User: What surface does this minibinder cover on ribosomal RNA large subunit methyltransferase H from Rhodospirillales?

Target: MKLIAVGKLKAGPERELLDRYCSRLRPKLEIVEVAQGRGAPAELKRREADALLAACPDNAFLVAMDEGGKLVDSRVFSSQLQGWQESGRPVCFMIGGAEGFDAAIIQRADAVFSLGKLTWPHMLVRVMLAEQLFRAQAIQMGHPYHKAGRP

Starting binder: MSSDDEITEEQFEVLYLVAKKFGKGWDKDELKKVKNKDELYKVILKHDLMGEITDFLQTNSSPAEVKKKLAKN

Folding the sequences together gives this model.
Amino acid sequence: MKLIAVGKLKAGPERELLDRYCSRLRPKLEIVEVAQGRGAPAELKRREADALLAACPDNAFLVAMDEGGKLVDSRVFSSQLQGWQESGRPVCFMIGGAEGFDAAIIQRADAVFSLGKLTWPHMLVRVMLAEQLFRAQAIQMGHPYHKAGRP
Amino acid sequence: MSSDDEITEEQFEVLYLVAKKFGKGWDKDELKKVKNKDELYKVILKHDLMGEITDFLQTNSSPAEVKKKLAKN
């Protein structure tokens, strides 16, 4: 799996949280960081979109993480992730910068997902995604990380 | 809009209240001393609260609703 994200995550508590979940993922999540765009919001977003797409594999199943995307619970996310991984295409997630995505990213995405209705700093979105990916893996394997509240 | 590594006061408050909801006795004592984002994230990391926080935030509609539900703890 690959995550392509706008901006550099500095050393600190967010990085430690991210690393806690990423180190437990199988297959590994490769993280590629692209530069923040400059200019007015529309130009900034277009430049970020160009960089994001240039780093994306041609045949990727592209999942855009966006507040307007589909919001699903962790069990549904786990099931969908499994289906994407079984498709034979490399799964690639994208997280935009502070201004969000240019329309080109949303138009090219194969799926558009949200981590909640609240707006979060995009560095925290990375942590939330990594936690949800680990949880999805745990659900698939029956690992005790996911809450034992089974009917 | 916030900077890359900042959260708003409202975002901090929401995260704090959700962490408090899922914290246990010793977690809650540590949470009382938390004054900033970095300290909050360290407690979340130490006690593995991020999964609970993420699940709660995925199922709730707005900061106002979260704060209203949790302010009485």
């Amino acid at each position: 799996m690959k995550l392509i994200a706008v901006g550099k995550l500095k050393a600190g508590p967010e990085r430690e949280l991210l690393d806690r979940y990423c180190s437990r993922l199988r297959p590994k999540l490769e993280i590629v960081e692209v530069a923040q765009g400059r200019g007015a919001p529309a130009e900034l977003k277009r430049r970020e979109a160009d960089a994001l797409l240039a780093a994306c594999p041609d045949n990727a199943f592209l999942v855009a993480m966006d507040e307007g995307g589909k919001l699903v619970d962790s069990r549904v996310f786990s099931s969908q992730l499994q289906g994407w991984q079984e498709s034979g295409r490399p799964v690639c997630f994208m997280i935009g910068g502070a201004e969000g995505f240019d329309a080109a990213i949303i138009q090219r995405a194969d799926a558009v997902f949200s981590l909640g209705k609240l707006t979060w700093p995009h560095m925290l979105v990375r942590v939330m995604l990594a936690e949800q990916l680990f949880r999805a893996q745990a659900i698939q394997m029956g690992h005790p990380y996911h809450k034992a509240g089974r009917p | 809009m916030s900077s890359d590594d900042e959260i708003t006061e409202e975002q901090f408050e929401v995260l704090y209240l959700v962490a408090k909801k899922f914290g246990k006795g010793w977690d809650k004592d540590e949470l009382k001393k938390v004054k900033n984002k970095d300290e909050l994230y360290k407690v979340i990391l130490k006690h593995d609260l991020m999964g609970e926080i993420t699940d709660f935030l995925q199922t709730n509609s707005s900061p106002a609703e979260v704060k209203k539900k949790l302010a009485k703890n």

Advisor: It covers a helical face including the target's Pro13, Leu17, Tyr21 and Val127, and the neighboring loop around Trp120. Structures and outcomes alike are computed, not measured, with each effect drawn from comparing modelled interfaces. Substitutions are always in the binder, and the partners they contact are the target's.

User: Where does a mutant with Lys37 to Ile and Met50 to Arg stand relative to the start?

Advisor: Far behind in predicted binding. It cannot be placed reliably on the target. Lys37 in helix 3 had a salt bridge with Glu14, and Met50 in helix 4 lay against Tyr21 and Val127. Losing the bridge or putting charge on that greasy patch could be responsible.

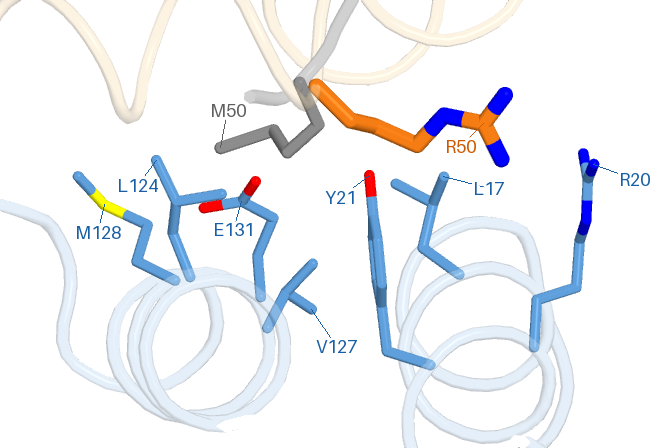
Met50 to Arg near the target's Tyr21 and Val127, with the old side chain gray, the new one orange and target residues blue. Here and below, any dashes link polar atoms that lie close in one sampled model; the text counts only contacts that most of the models share.

User: Do Ile7 to Tyr, Phe22 to His, Leu45 to Ile and Asp48 to Glu strengthen binding?

Advisor: No, predicted binding gets weaker. Tyr7 extends from Pro121 to Trp120 and Leu124, and Ile45 adds Pro13, which the binder's Lys42 loses. Glu48 gives up a faint touch on Tyr21, and position 22 has no lasting partner either way. These contacts leave the decline unexplained.

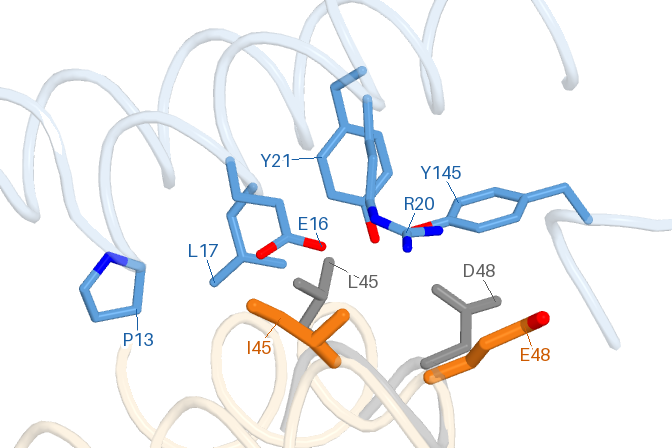
Leu45 to Ile and Asp48 to Glu near the target's Leu17, Arg20 and Tyr21.

User: If the start acquires Lys37 to His, Met50 to Lys, Thr54 to Tyr and Asp55 to Tyr, which way does binding move?

Advisor: Steeply downward, the prediction suggests. No dependable binding position emerges. The substitutions remove the charges pairing with Glu14 and Arg135, add bulk beside Gln132, and again put charge at position 50. Their effects cannot be separated.

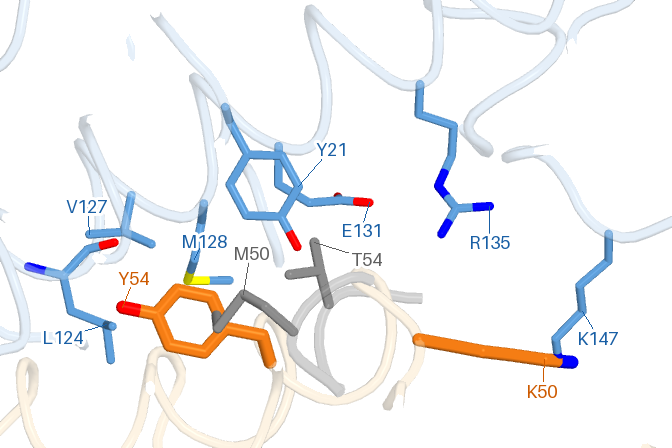
Met50 to Lys and Thr54 to Tyr, laid onto the earlier pose near the target's Val127 and Met128.

User: Up, down or flat for Ser2 to Val, Gln11 to Met, Leu45 to Tyr and Met50 to His?

Advisor: Far down in predicted binding. The arrangement on the target is uncertain. Ser2 had no lasting partner, but Met11 cannot keep glutamine's hydrogen bond to the Thr119 backbone. Tyr45 may crowd Leu17, and His50 is more polar than the methionine beside Val127.

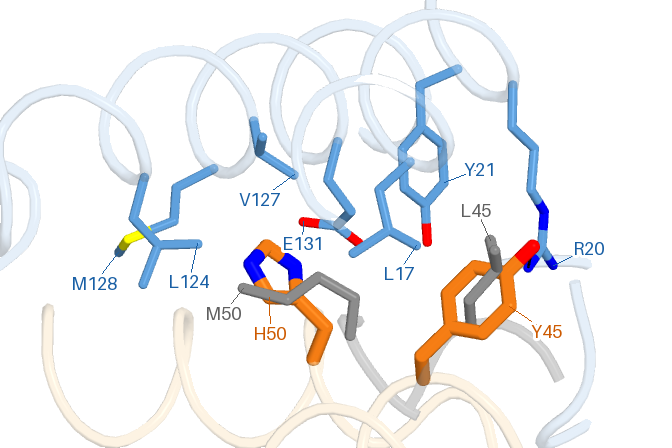
Met50 to His and Leu45 to Tyr near the target's Leu17, Tyr21 and Val127.

User: Do Asp5 to Ser, Lys37 to Gln, Leu45 to Pro and Leu57 to Pro disrupt association?

Advisor: Yes, severely, according to the prediction. No trustworthy complex results. The charges pairing with Lys10 and Glu14 disappear, and prolines replace leucines that rested on Leu17 and Trp120. Proline lacks a backbone NH, so it may distort helices 3 and 4.

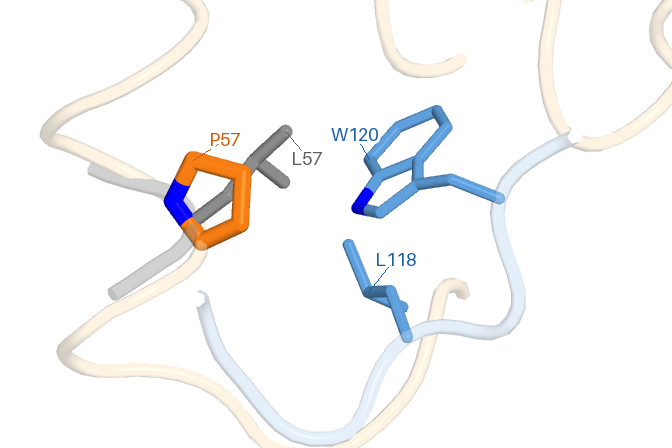
Leu57 to Pro near the target's Leu118 and Trp120.

User: Does Thr54 to Met push affinity up or down?

Advisor: Up, as modelled. In helix 4, threonine met only Gln132, while methionine also reaches Met128 and Glu131. Its long, flexible, nonpolar chain probably fills space that threonine leaves open. The binder's Asp55 also settles against Arg150, though its Asp5 loses the Lys10 salt bridge. Met54 is carried forward.

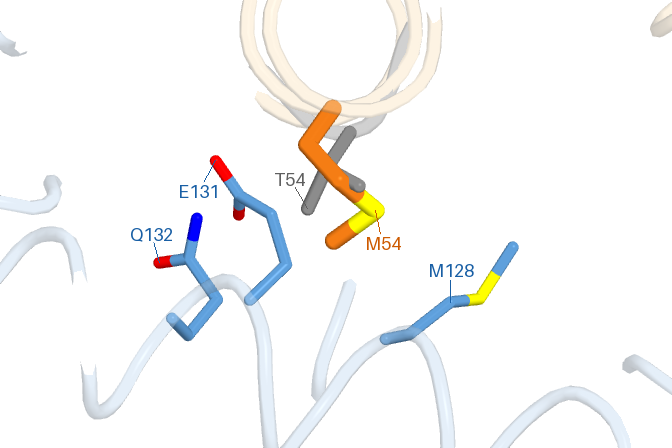
Thr54 to Met beside the target's Met128, Glu131 and Gln132.

User: Where do Tyr41 to Phe, Met54 to Phe, Asp55 to Gly and Ser62 to Glu stand against the best design so far?

Advisor: Far behind in predicted binding. Phe41 keeps tyrosine's partners, Phe54 trades Gln132 for Val127, and Glu62 only skims Lys117 instead of Leu118. Gly55 forfeits salt bridges with Arg135 and Arg150 and may loosen helix 4, making it a plausible but unproven cause.

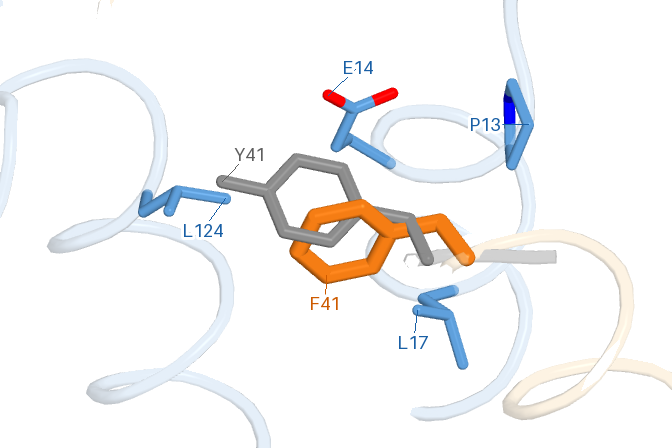
Tyr41 to Phe near the target's Pro13, Glu14, Leu17 and Leu124.

User: Do Asp5 to Tyr and Met50 to Phe strengthen binding?

Advisor: Yes, predicted binding strengthens. Position 5, in the N-terminal loop, leaves Pro121 and His122 to lie against Leu9, Lys10, Glu14 and Met123, hydrogen bonding to the Lys10 backbone. The binder's Asp4 now engages His122 and Met123. Phe50 keeps Tyr21, Val127 and Met128 and adds Leu17, Leu124 and Glu131, so a broad ring seems to suit this largely nonpolar patch. Both are kept, with their separate shares unknown.

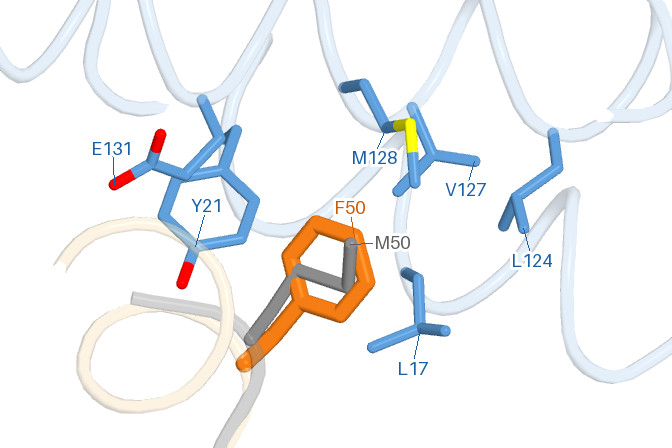
Met50 to Phe among the target's Leu17, Tyr21, Val127 and Met128.

User: With Asp4 to Ser and Lys42 to His, which way would binding move?

Advisor: Sharply downward, in the prediction. Asp4 hydrogen bonded to Gln36, His122 and the Met123 backbone, whereas serine just brushes Pro121. The binder's Tyr5 also loses Leu9 and Glu14, suggesting a loosened loop. Position 42 grazes Pro13 either way, but could still contribute.

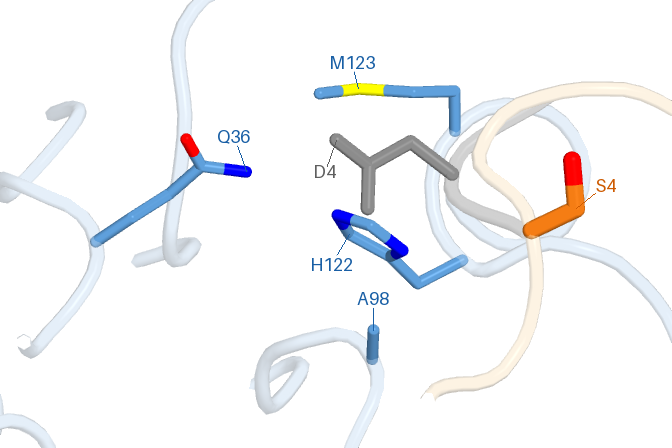
Asp4 to Ser near the target's Gln36, His122 and Met123.

User: Up, down or flat for Tyr41 to Leu?

Advisor: Flat, as predicted. Leucine in helix 3 keeps Pro13 and Glu14 but loses Leu17 and Leu124, so the ring's extra reach appears dispensable. Tyr41 stays.

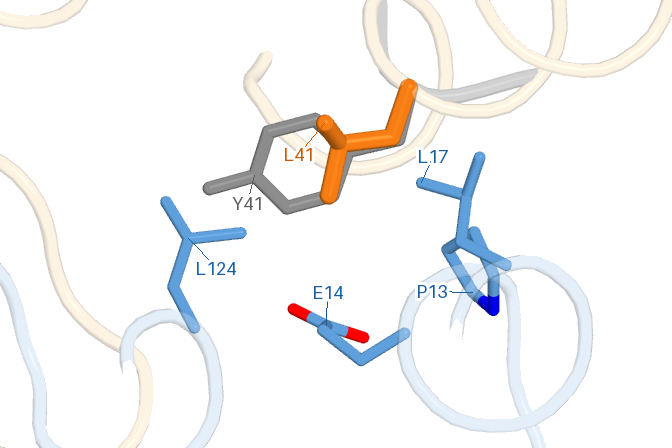
Tyr41 to Leu near the target's Pro13, Glu14, Leu17 and Leu124.

User: Do Tyr5 to Arg and Tyr41 to Phe disrupt association?

Advisor: Yes, modelled association weakens. Arg5 retains only Met123, and the binder's Asp4 loses its hydrogen bonds to His122 and Met123. Phe41 keeps the same partners, so suspicion falls on arginine, whose charge may sit poorly near Lys10.

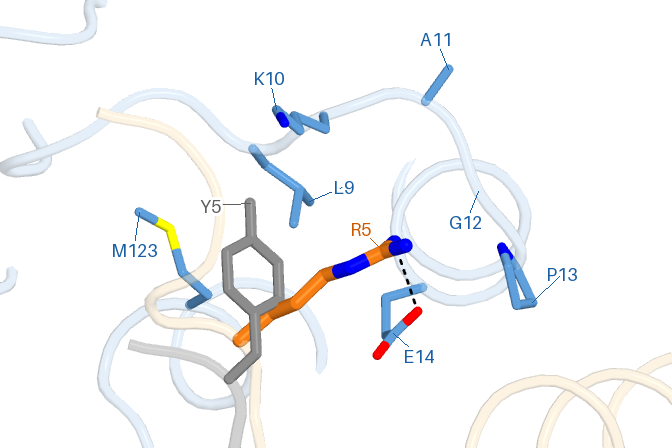
Tyr5 to Arg near the target's Leu9, Lys10, Glu14 and Met123.

User: Does Lys42 to Arg push affinity up or down?

Advisor: Far down, in the prediction. Lysine in helix 3 hardly met Pro13, while arginine rests on it and forms a salt bridge with Glu16. Meanwhile the binder's loop rearranges: Asp4 loses its bonds to Gln36 and Met123, and Tyr5 leaves Leu9, though both find other contacts. That shift may outweigh the new bridge, but the link is unclear.

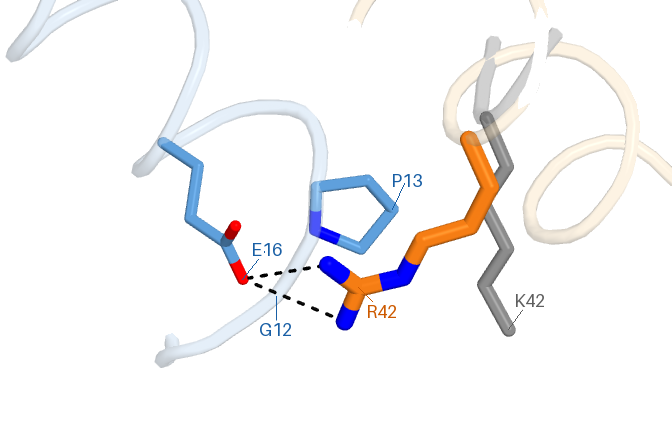
Lys42 to Arg near the target's Pro13 and Glu16.

User: Where does Ile7 to Leu stand against the best design so far?

Advisor: Level in predicted binding. These similarly sized nonpolar residues both lean on Pro121 from the loop. The binder's Tyr5 gains a hydrogen bond to the Lys8 backbone without evident benefit, and Ile7 stays.

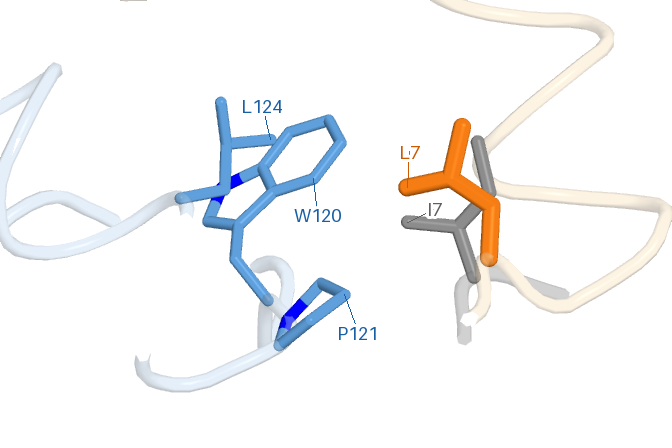
Ile7 to Leu beside the target's Pro121.

User: Does Met54 to Thr strengthen binding?

Advisor: No, predicted binding weakens. Threonine hydrogen bonds to Glu131 but loses Met128 and Gln132. This reversal supports the inference that methionine's reach is worth more here than a polar bond.

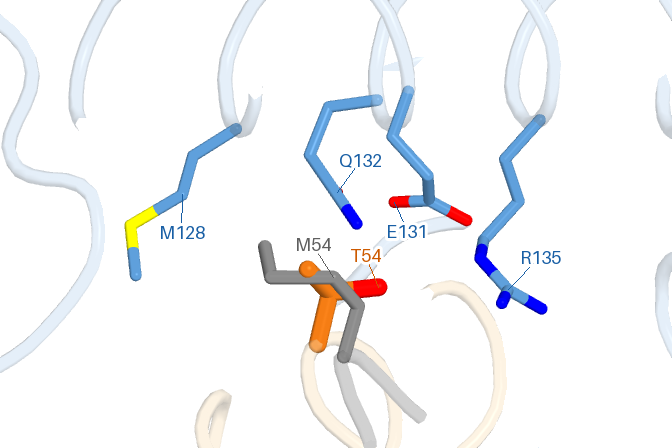
Met54 to Thr beside the target's Met128, Glu131 and Gln132.

User: With Met1 to Gln, Gln58 to Asn, Ser61 to Pro and Pro63 to Val, which way would binding move?

Advisor: Upward, the prediction indicates. Asn58 in helix 4 gives up Gln132 but nestles against Asp73 and Ser74, keeping a hydrogen bond to Ser74 and adding bonds to the Ser74 and Pro151 backbones. The shorter amide may fit this polar edge better. Gln1 only brushes Gln36, and Pro61 and Val63 skim Leu118, where Pro63 sat more firmly. The binder's Val14 gains Leu118, and its Asn60 gains Gly116. All four substitutions are kept, and none can be credited alone.

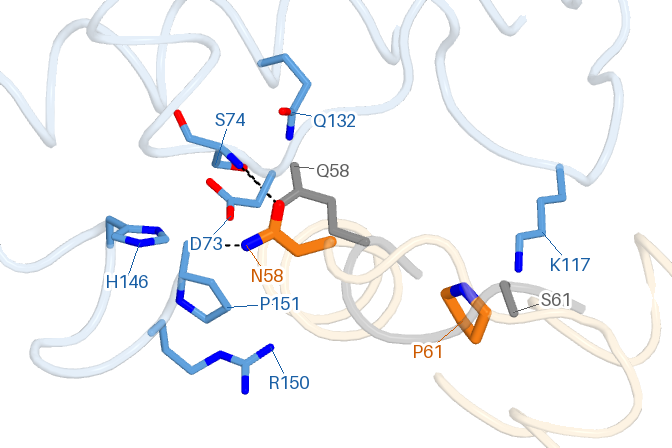
Gln58 to Asn and Ser61 to Pro, with the target's Asp73, Ser74, Lys117 and Pro151.

User: Up, down or flat for Glu6 to Leu, Tyr41 to Pro, Phe50 to Leu and Glu52 to Asp?

Advisor: Far down in predicted binding. Leu50 loses Leu17 and Met128, and the shorter Asp52 drops the Lys147 salt bridge. Pro41 still meets Pro13 and Glu14 but may strain helix 3. Leu6 loses a slight touch on Pro121, and the binder's Asp4 releases Gln36 and His122. Any of these could matter.

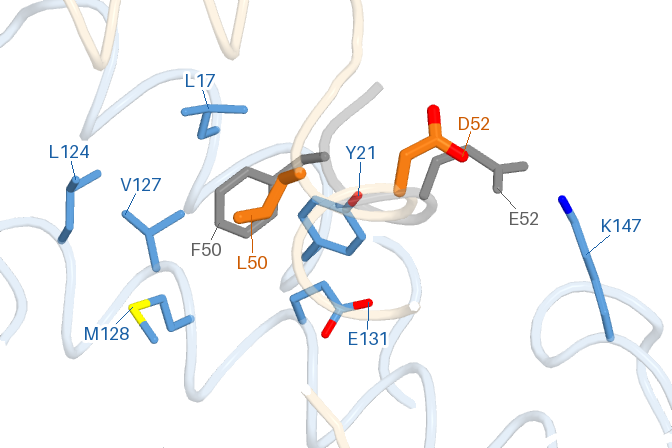
Phe50 to Leu and Glu52 to Asp near the target's Leu17, Met128 and Lys147.

User: Do Gln1 to Ser, Gln11 to Ile, Asp38 to Trp and Asp55 to Glu disrupt association?

Advisor: Yes, strongly, as modelled. Ile11 in helix 1 touches Leu118, Thr119 and Trp120 but loses the Thr119 backbone hydrogen bond. Glu55 keeps the Arg150 salt bridge without aspartate's snug fit or backbone bond. Trp38 removes a like charge near Glu14 and meets Gly12 and Pro13, while position 1 stays marginal. The lost bonds may outweigh the added nonpolar contact.

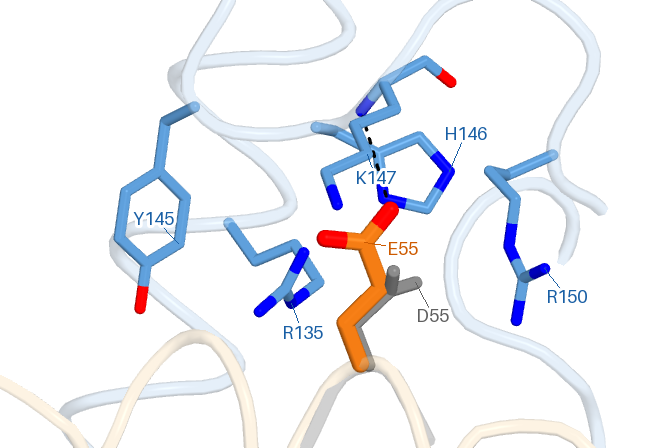
Asp55 to Glu near the target's Arg135 and Arg150.

User: Do Tyr5 to Trp and Asn60 to Phe push affinity up or down?

Advisor: Far down, by prediction. Trp5 keeps Leu9 and Met123 but loses Lys10 and Glu14, and the binder's Asp4 leaves His122. Phe60 abandons Leu71 and Gly116, merely grazing Lys117 and Leu118. Either loop may struggle with the extra bulk.

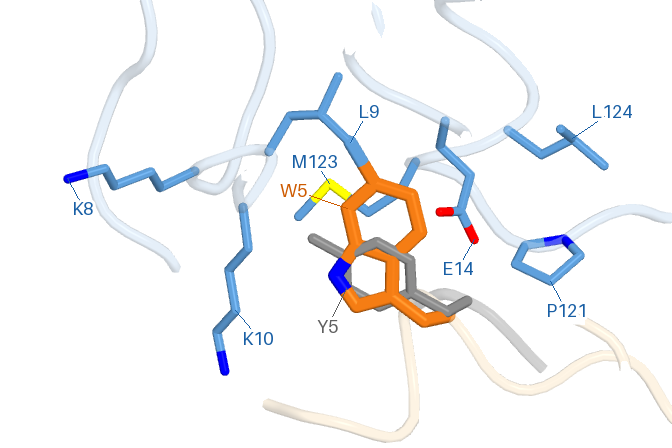
Tyr5 to Trp near the target's Leu9, Lys10, Glu14 and Met123.

User: Where do Lys37 to Arg, Asp38 to Asn, Tyr41 to Met and Phe50 to Asp stand against the best design so far?

Advisor: Far behind in predicted binding. Arg37 and Met41 keep their predecessors' contacts, and Asn38 removes the like charge near Glu14. Asp50 gains an Arg20 salt bridge and a Tyr21 hydrogen bond but loses Val127, Met128 and Glu131. Uncovering that patch is the likeliest cost, though it is not isolated.

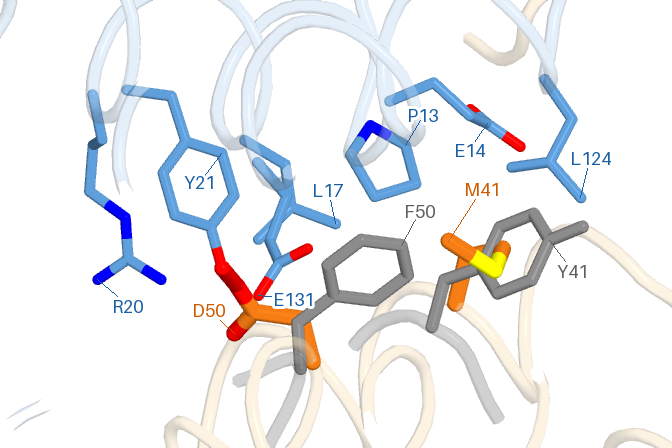
Phe50 to Asp and Tyr41 to Met near the target's Pro13, Leu17, Arg20 and Tyr21.

User: Which design is best overall?

Advisor: The one combining Met1 to Gln, Asp5 to Tyr, Met50 to Phe, Thr54 to Met, Gln58 to Asn, Ser61 to Pro and Pro63 to Val. Its predicted binding is far better than the start's, and its interface is modelled with confidence.

Final binder: QSSDYEITEEQFEVLYLVAKKFGKGWDKDELKKVKNKDELYKVILKHDLFGEIMDFLNTNPSVAEVKKKLAKN

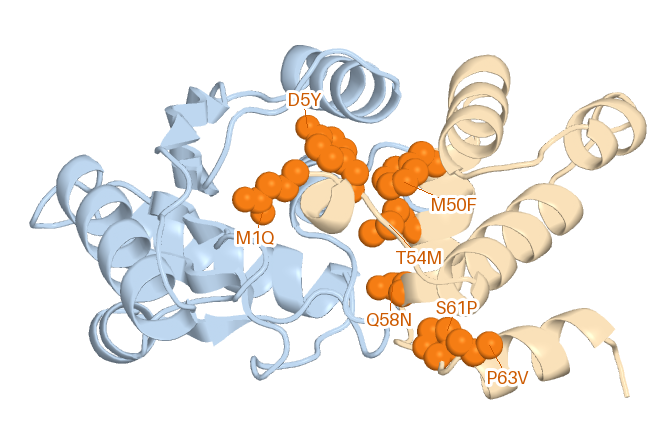
The final complex, with the target pale blue, the binder pale orange and side chains that differ from the start as orange spheres.

User: What does this target want from a binder?

Advisor: The predictions favor large nonpolar side chains on helix 4: Phe50 over the target's Leu17, Tyr21, Val127 and Met128, and Met54 reaching Met128 and Gln132. In the binder's N-terminal loop, they favor Tyr5 against Leu9 and Lys10, with Asp4 hydrogen bonding to Gln36 and His122.

Around these, the favored design has polar residues with matching partners: Gln11 to the target's Thr119 backbone, Lys37 to Glu14, Glu52 to Lys147, Asp55 to Arg150 and Asn58 to Ser74. Binder positions 7 and 41 tolerate leucine.

The predictions disfavor Arg42 and Thr54 in the binder. Less certainly, since these came with other substitutions, they argue against charge at position 50, prolines within helices 3 and 4, and new contacts bought by unseating Asp4 and Tyr5.